Client: The target is an ADF-H domain-containing protein from Sar: MLGVQTVDDCVTTYNNMKLKHNHRYIIYSIKDNKTIEIEKQADKSKTYDDFLKELPEEEPRYAVVDVPYDTDDGRPQSKLVFFFWAPDTAKVKPKMVYASSKDILKKKLEGLAKEIQANDVSELAYDNVVTELKRK

The starting minibinder is: SEEEEEIRRMRRELRRLAREFRRETHDEEIREALASERFMEYVFNNPELLWILKNFLKQRDVRMIRLVVRYVEAQL

Predicted starting complex, target first:
Amino acid sequence: MLGVQTVDDCVTTYNNMKLKHNHRYIIYSIKDNKTIEIEKQADKSKTYDDFLKELPEEEPRYAVVDVPYDTDDGRPQSKLVFFFWAPDTAKVKPKMVYASSKDILKKKLEGLAKEIQANDVSELAYDNVVTELKRK
Amino acid sequence: SEEEEEIRRMRRELRRLAREFRRETHDEEIREALASERFMEYVFNNPELLWILKNFLKQRDVRMIRLVVRYVEAQL
Repeated sequence: MLGVQTVDDCVTTYNNMKLKHNHRYIIYSIKDNKTIEIEKQADKSKTYDDFLKELPEEEPRYAVVDVPYDTDDGRPQSKLVFFFWAPDTAKVKPKMVYASSKDILKKKLEGLAKEIQANDVSELAYDNVVTELKRK
Repeated sequence: SEEEEEIRRMRRELRRLAREFRRETHDEEIREALASERFMEYVFNNPELLWILKNFLKQRDVRMIRLVVRYVEAQL
């Protein structure tokens, strides 16, 4: 079968994250240019900064992160954010494969608040992400 | 084989999508590439690129189509 597919675990783990609030993040990779799989996952003992440290410098990834922040009136909130990490330093072919396959995964993940694509780590800075989450 | 039949279906779909996009796009670099026999033959003989280009044409993602065009042209 040509084209990229997801393993079932990609979606069931996300649904548990959404319903049970048991993850800080899930990181997905494409194995052999054919299969989207979970590469790493983490519980709520991990932070947003821990998520950033897990992203490879020169390879694309997808991720879903439960991003905690305070509302403007000081109340705690969080949102499920889909990240497409596509670093400028990544090789062209992996970038093409991840970009063309993104909707295969994303369309199966219901309830995402935002999608953020980042080409360098500065675009993933916590303050930038929270600013995006606060936009309507 | 089943894989060969799938590749043939993808080639037909790519031709249709490329023809449609050529009529709609204002990007001359892309239009010329999609009309090029050499370009299309290269893509047809590389099933991974065939699948990738087909999907970006379906999405009408001009930036990614241009990236594929330039990638293929660098191989030619």

Consultant: Every structure and mutation effect here is inferred from a computer model's assessment of the interface, not measured.

Client: What do I7V and L49M do together?

Consultant: Predicted affinity rises. The starting design has no reliable placement, whereas now the binder's Met49, in helix 4, rests against the target's Met96, and Val7 grazes the target's Leu2. Flexible methionine may suit that greasy surface, though neither mutation can be credited alone. Both enter the baseline.

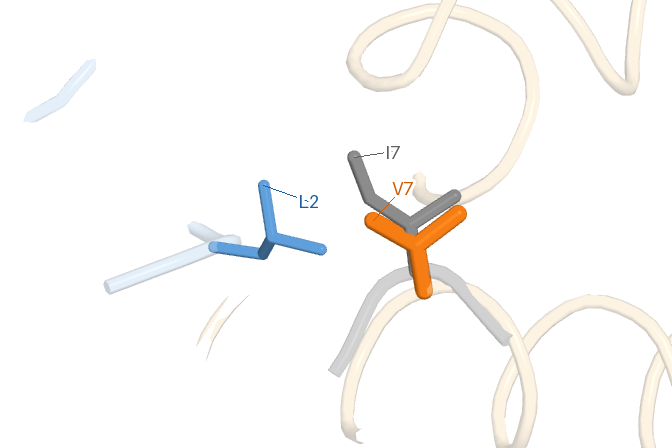
I7V beside target Leu2, with the old side chain gray, the new one orange and target residues blue. Here and below, any dashes link polar atoms that lie close in one sampled model; the text follows the consensus of the predictions, so the two can differ.

Client: What about W51Q?

Consultant: It is inferior by the score. In the baseline, Trp51 of helix 4 covers the target's Gly3, Val4, Ser100 and Ile104. With glutamine the model cannot settle on a binding mode, perhaps because a polar amide covers this largely nonpolar patch poorly.

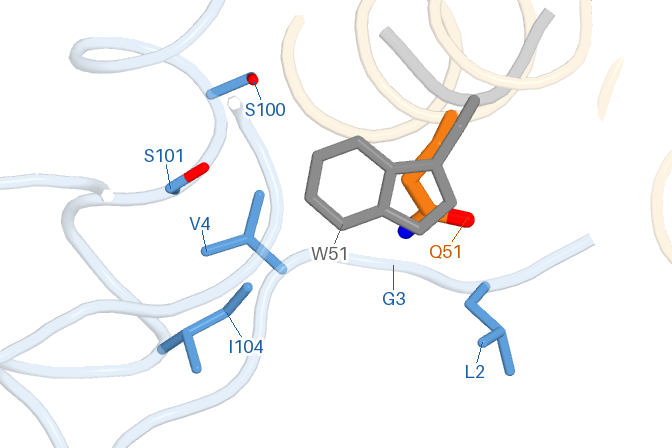
W51Q with target Leu2, Gly3, Val4, Ser100, Ser101 and Ile104.

Client: And L67N with V68D, in helix 5?

Consultant: Predicted affinity falls sharply. Both original residues lie against the target's Met96, and Leu67 also meets its Val92. The variant has no dependable placement, plausibly because an amide and a charge are costly to bury there.

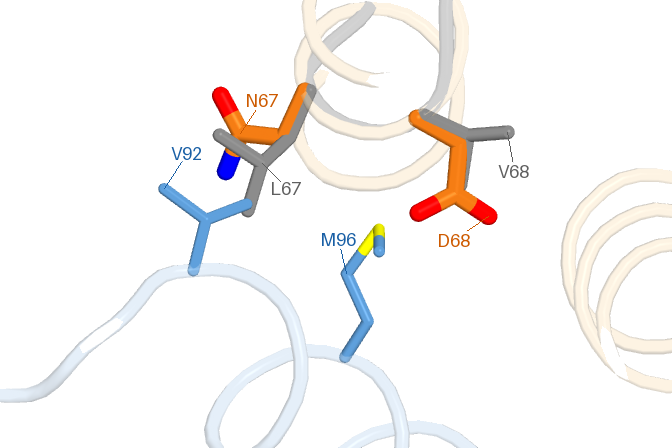
L67N and V68D laid onto the earlier design's pose, with target Val92 and Met96.

Client: How does F44E fare?

Consultant: Predicted affinity is essentially unchanged. Neither side chain at this helix 3 position keeps a contact with the target, and the baseline retains phenylalanine.

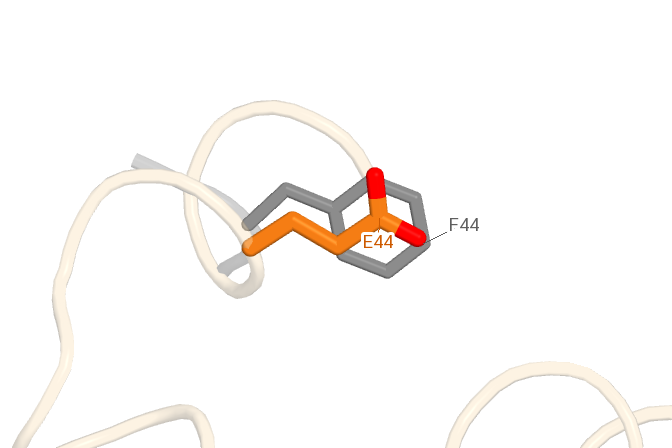
F44E, with no target residue near enough to draw.

Client: What happens with F56Y plus L67E?

Consultant: This variant is far inferior by the score, and its placement becomes uncertain. Phe56, in helix 4, had rested on the target's Met96, Ala99 and Ser100, and Leu67 on its Val92 and Met96. Both mutations add polarity to nonpolar contacts, so either could be responsible.

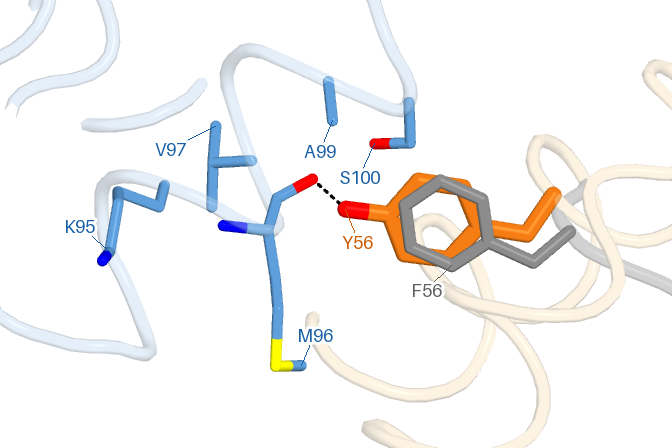
F56Y with target Lys95, Met96, Val97, Ala99 and Ser100.

Client: And F56Y alone?

Consultant: Predicted affinity again falls steeply. One added hydroxyl is enough to unsettle the modelled complex, which suggests that the site by the target's Met96, Ala99 and Ser100 lacks room or a hydrogen-bond partner for it.

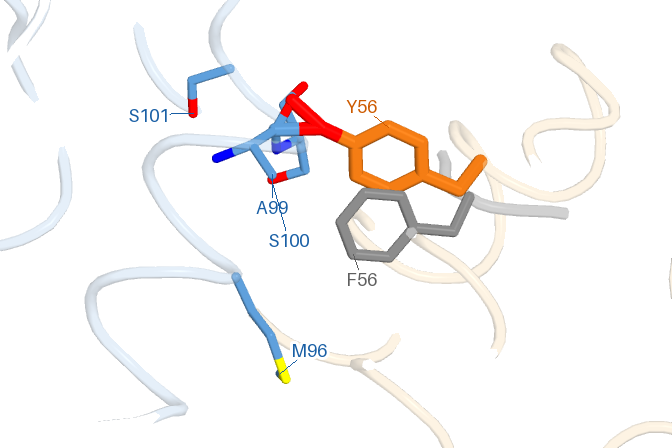
F56Y with target Met96, Ala99, Ser100 and Ser101.

Client: What does F56L give?

Consultant: A large rise in predicted affinity, making this the baseline. Leu56 keeps the target's Ala99 and Ser100 but leaves Met96. The binder's Glu48 now meets target Lys93, Asn55 meets Ser100, and Gln59 hydrogen-bonds to the Ala99 backbone, while binder Met64 and Tyr71 let go of Met96 and Lys93, respectively. The smaller side chain may let helix 4 seat more closely.

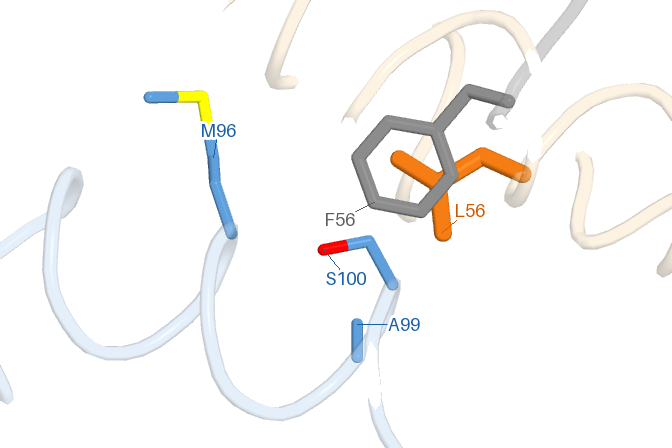
F56L with target Met96, Ala99 and Ser100.

Client: How about Q59E?

Consultant: Predicted affinity falls. Gln59 donates hydrogen bonds to the target's backbone at Ala99 and Ser100 and lies against its Asp103. Glutamate still touches Asp103, but cannot donate those bonds and brings two negative charges together, which probably explains the loss.

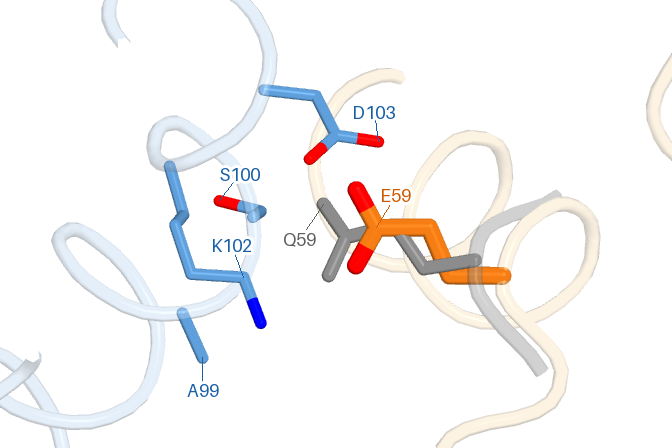
Q59E with target Ala99, Ser100, Lys102 and Asp103.

Client: Suppose we combine E48W, W51T, N55Q and Y71L?

Consultant: The result is much inferior by the score, with no trustworthy binding mode. The baseline has Glu48 in a salt bridge with target Lys93, Trp51 over target Gly3, Val4, Ser100 and Ser101, Asn55 hydrogen-bonded to the Ser100 backbone, and Tyr71 on target Val92 and Met96. With all these disturbed at once, the blame cannot be divided.

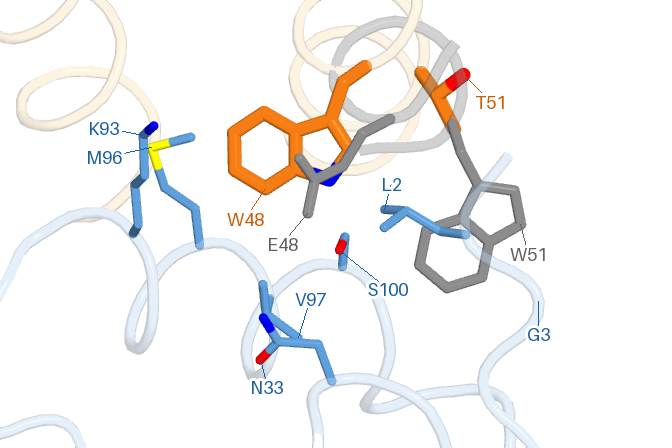
E48W and W51T with target Leu2, Gly3, Asn33, Lys93, Met96, Val97 and Ser100.

Client: And L67N paired with V68I?

Consultant: Predicted affinity falls a long way. Ile68 keeps valine's contact with target Met96, but where Leu67 pressed on target Val92 and Lys95, Asn67 only brushes Val92 and Met96. The binder's Glu48 and Met49 also lose their packing on Lys93 and Met96. The polar asparagine is the likelier cause, though it is not isolated.

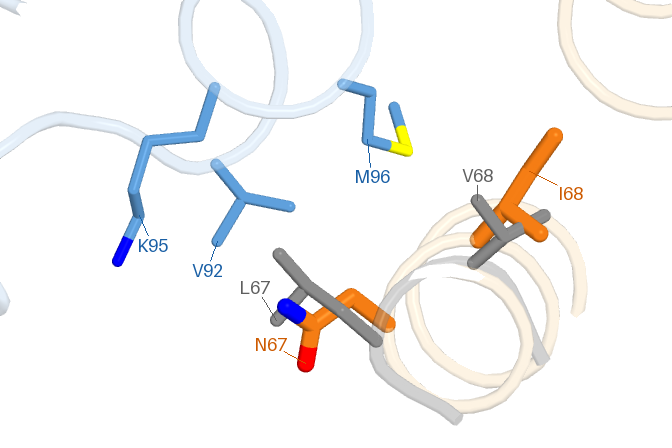
L67N and V68I with target Val92, Lys95 and Met96.

Client: What does M64A do?

Consultant: It is superior by the score and joins the baseline. Met64, in helix 5, lies against the target's Ala99, which alanine hardly reaches. The contacts do not explain the gain, although relief of crowding is possible.

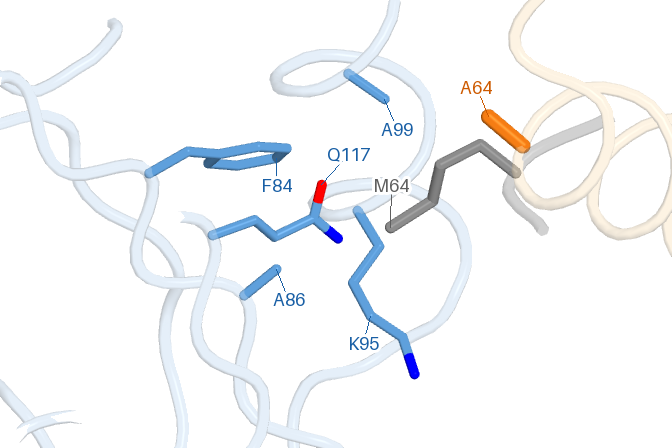
M64A with target Phe84, Ala86, Lys95, Ala99 and Gln117.

Client: What about E6M, V7I, P47A and L56D together?

Consultant: Predicted affinity falls heavily, and no clear placement emerges. The binder's Glu6, Pro47 and, faintly, Val7 had touched target Leu2, while Leu56 sat on target Ala99 and Ser100. Burying aspartate there seems the most probable fault, but the other mutations may contribute.

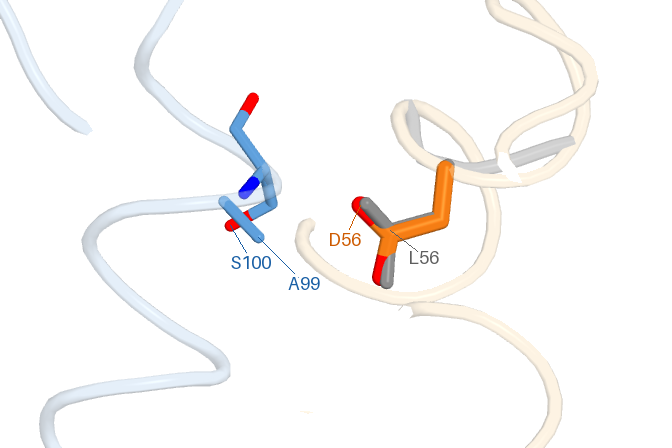
L56D laid onto the earlier design's pose, with target Ala99 and Ser100.

Client: And E73N?

Consultant: It is about level by the score, so the baseline stays. This helix 5 position has no lasting target contact with either residue. The binder's Leu67 loses its packing on target Val92 and Met96, without evident cost.

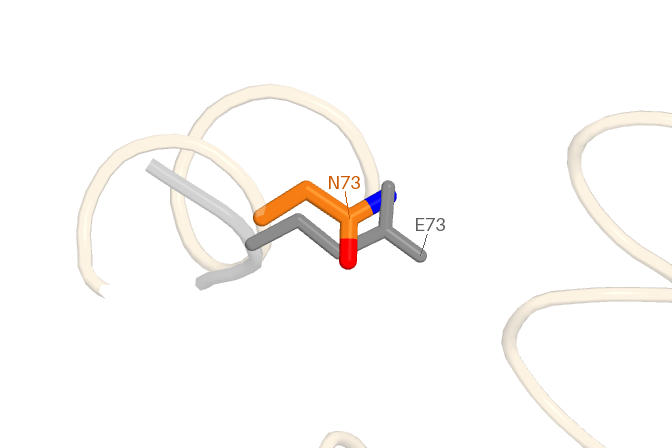
E73N, with no target residue near enough to draw.

Client: How do E6L and E48T fare?

Consultant: Predicted affinity falls greatly. Leu6 lies against target Leu2 just as Glu6 does, but Thr48 gives up the salt bridge with target Lys93 and merely skims target Met1. Losing that charge pair is the natural explanation, although the two mutations are not separated.

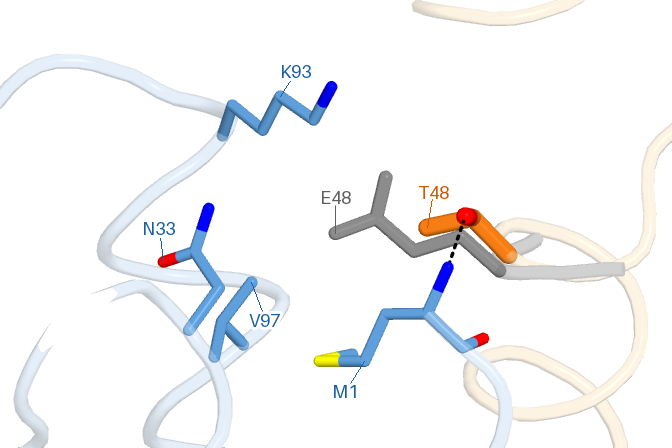
E48T with target Met1, Asn33, Lys93 and Val97.

Client: What about E24M, in helix 1?

Consultant: Predicted affinity holds roughly steady, and the mutation is not kept. Neither residue engages the target consistently. The binder's Leu67 again slips off target Val92 and Met96, so that contact may be variable in the model.

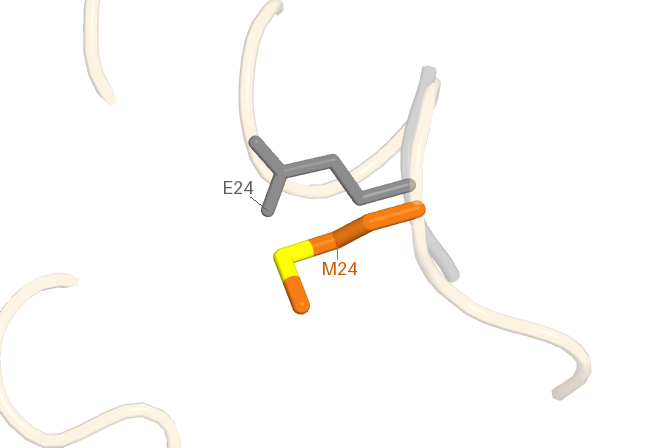
E24M, with no target residue near enough to draw.

Client: And E41R, W51V, L67M and E73N combined?

Consultant: This variant is superior by the score, and all four enter the baseline. Met67 keeps the target's Val92 and Met96 and adds Lys95. Val51 trades tryptophan's broad coverage for light touches on target Leu2 and Gly3. The binder's Asn55 gains a hydrogen bond to the target's Ser100 backbone, while Pro47 leaves Leu2. Positions 41 and 73 make no stable target contact, so better seating through 51 or 67 is plausible but unproven.

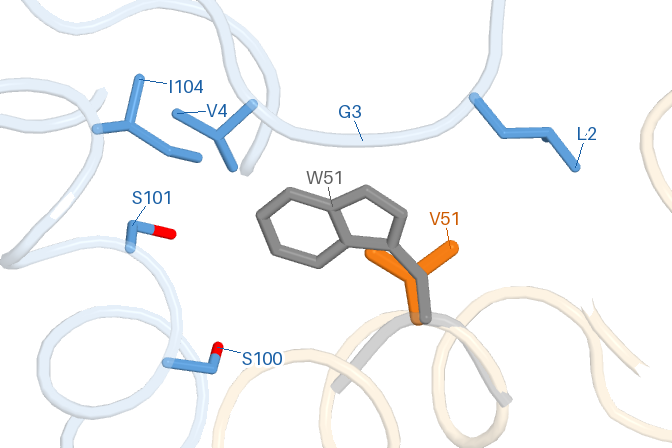
W51V with target Leu2, Gly3, Val4, Ser100, Ser101 and Ile104.

Client: What does L56M give?

Consultant: A steep fall in predicted affinity. Methionine keeps the target's Ser100 but exchanges Ala99 for Met96. Phenylalanine also reached Met96 and fared much worse than leucine, so this site seems to prefer a compact, branched hydrophobic residue.

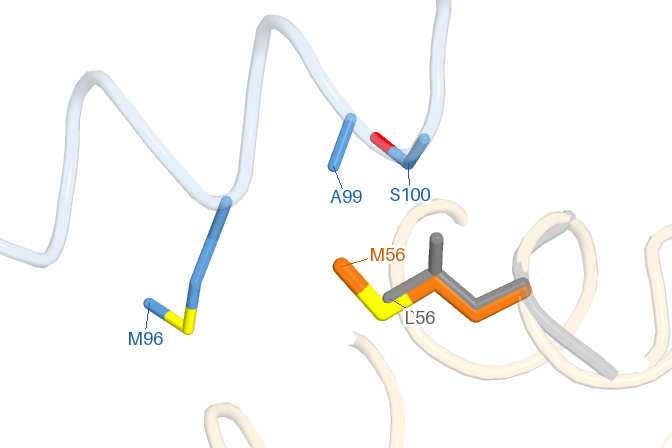
L56M with target Met96, Ala99 and Ser100.

Client: And V51A?

Consultant: It is inferior by the score. Alanine loses valine's light contacts with target Leu2 and Gly3, and a new hydrogen bond from binder Gln59 to the target's Asp103 backbone does not compensate. Given the glutamine result too, position 51 appears to need some nonpolar bulk.

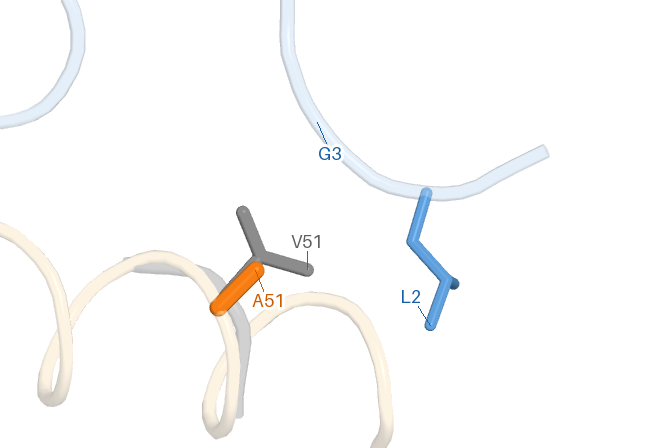
V51A with target Leu2 and Gly3.

Client: Which design is best overall?

Consultant: The one carrying I7V, E41R, L49M, W51V, F56L, M64A, L67M and E73N. It is far superior to the start by the score, with a confidently modelled interface: SEEEEEVRRMRRELRRLAREFRRETHDEEIREALASERFMRYVFNNPEMLVILKNLLKQRDVRAIRMVVRYVNAQL

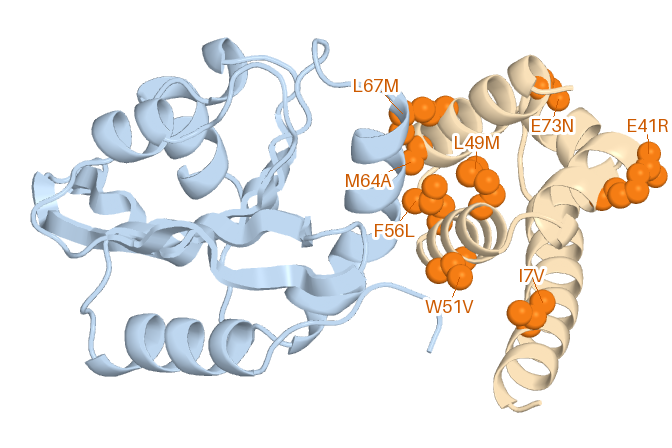
The whole final complex, with the target pale blue, the binder pale orange and side chains that differ from the start as orange spheres.

Client: So what does this target want from a binder?

Consultant: The predictions favor hydrophobic coverage of the target helix bearing Val92, Met96, Ala99 and Ser100. The binder's Met49, Ile52, Met67, Val68 and Tyr71 surround Met96, and leucine at 56 fits over Ala99 and Ser100. Around that core, they favor binder Glu48, which pairs with target Lys93 and hydrogen-bonds to Asn33, and the neutral amides Asn55 and Gln59, which bond to the target's backbone. Binder Glu6 and Met10 cover target Leu2. Alanine is preferred to methionine at binder position 64, and valine to alanine at 51, while the changes at 24, 44 and 73 matter little alone.

The predictions disfavor aromatic residues or methionine at 56, glutamine at 51, and a negative charge at 59 beside the target's Asp103. On the less direct evidence of combined mutations, they also argue against polar residues at 67, aspartate at 56 or 68, and giving up the glutamate at 48.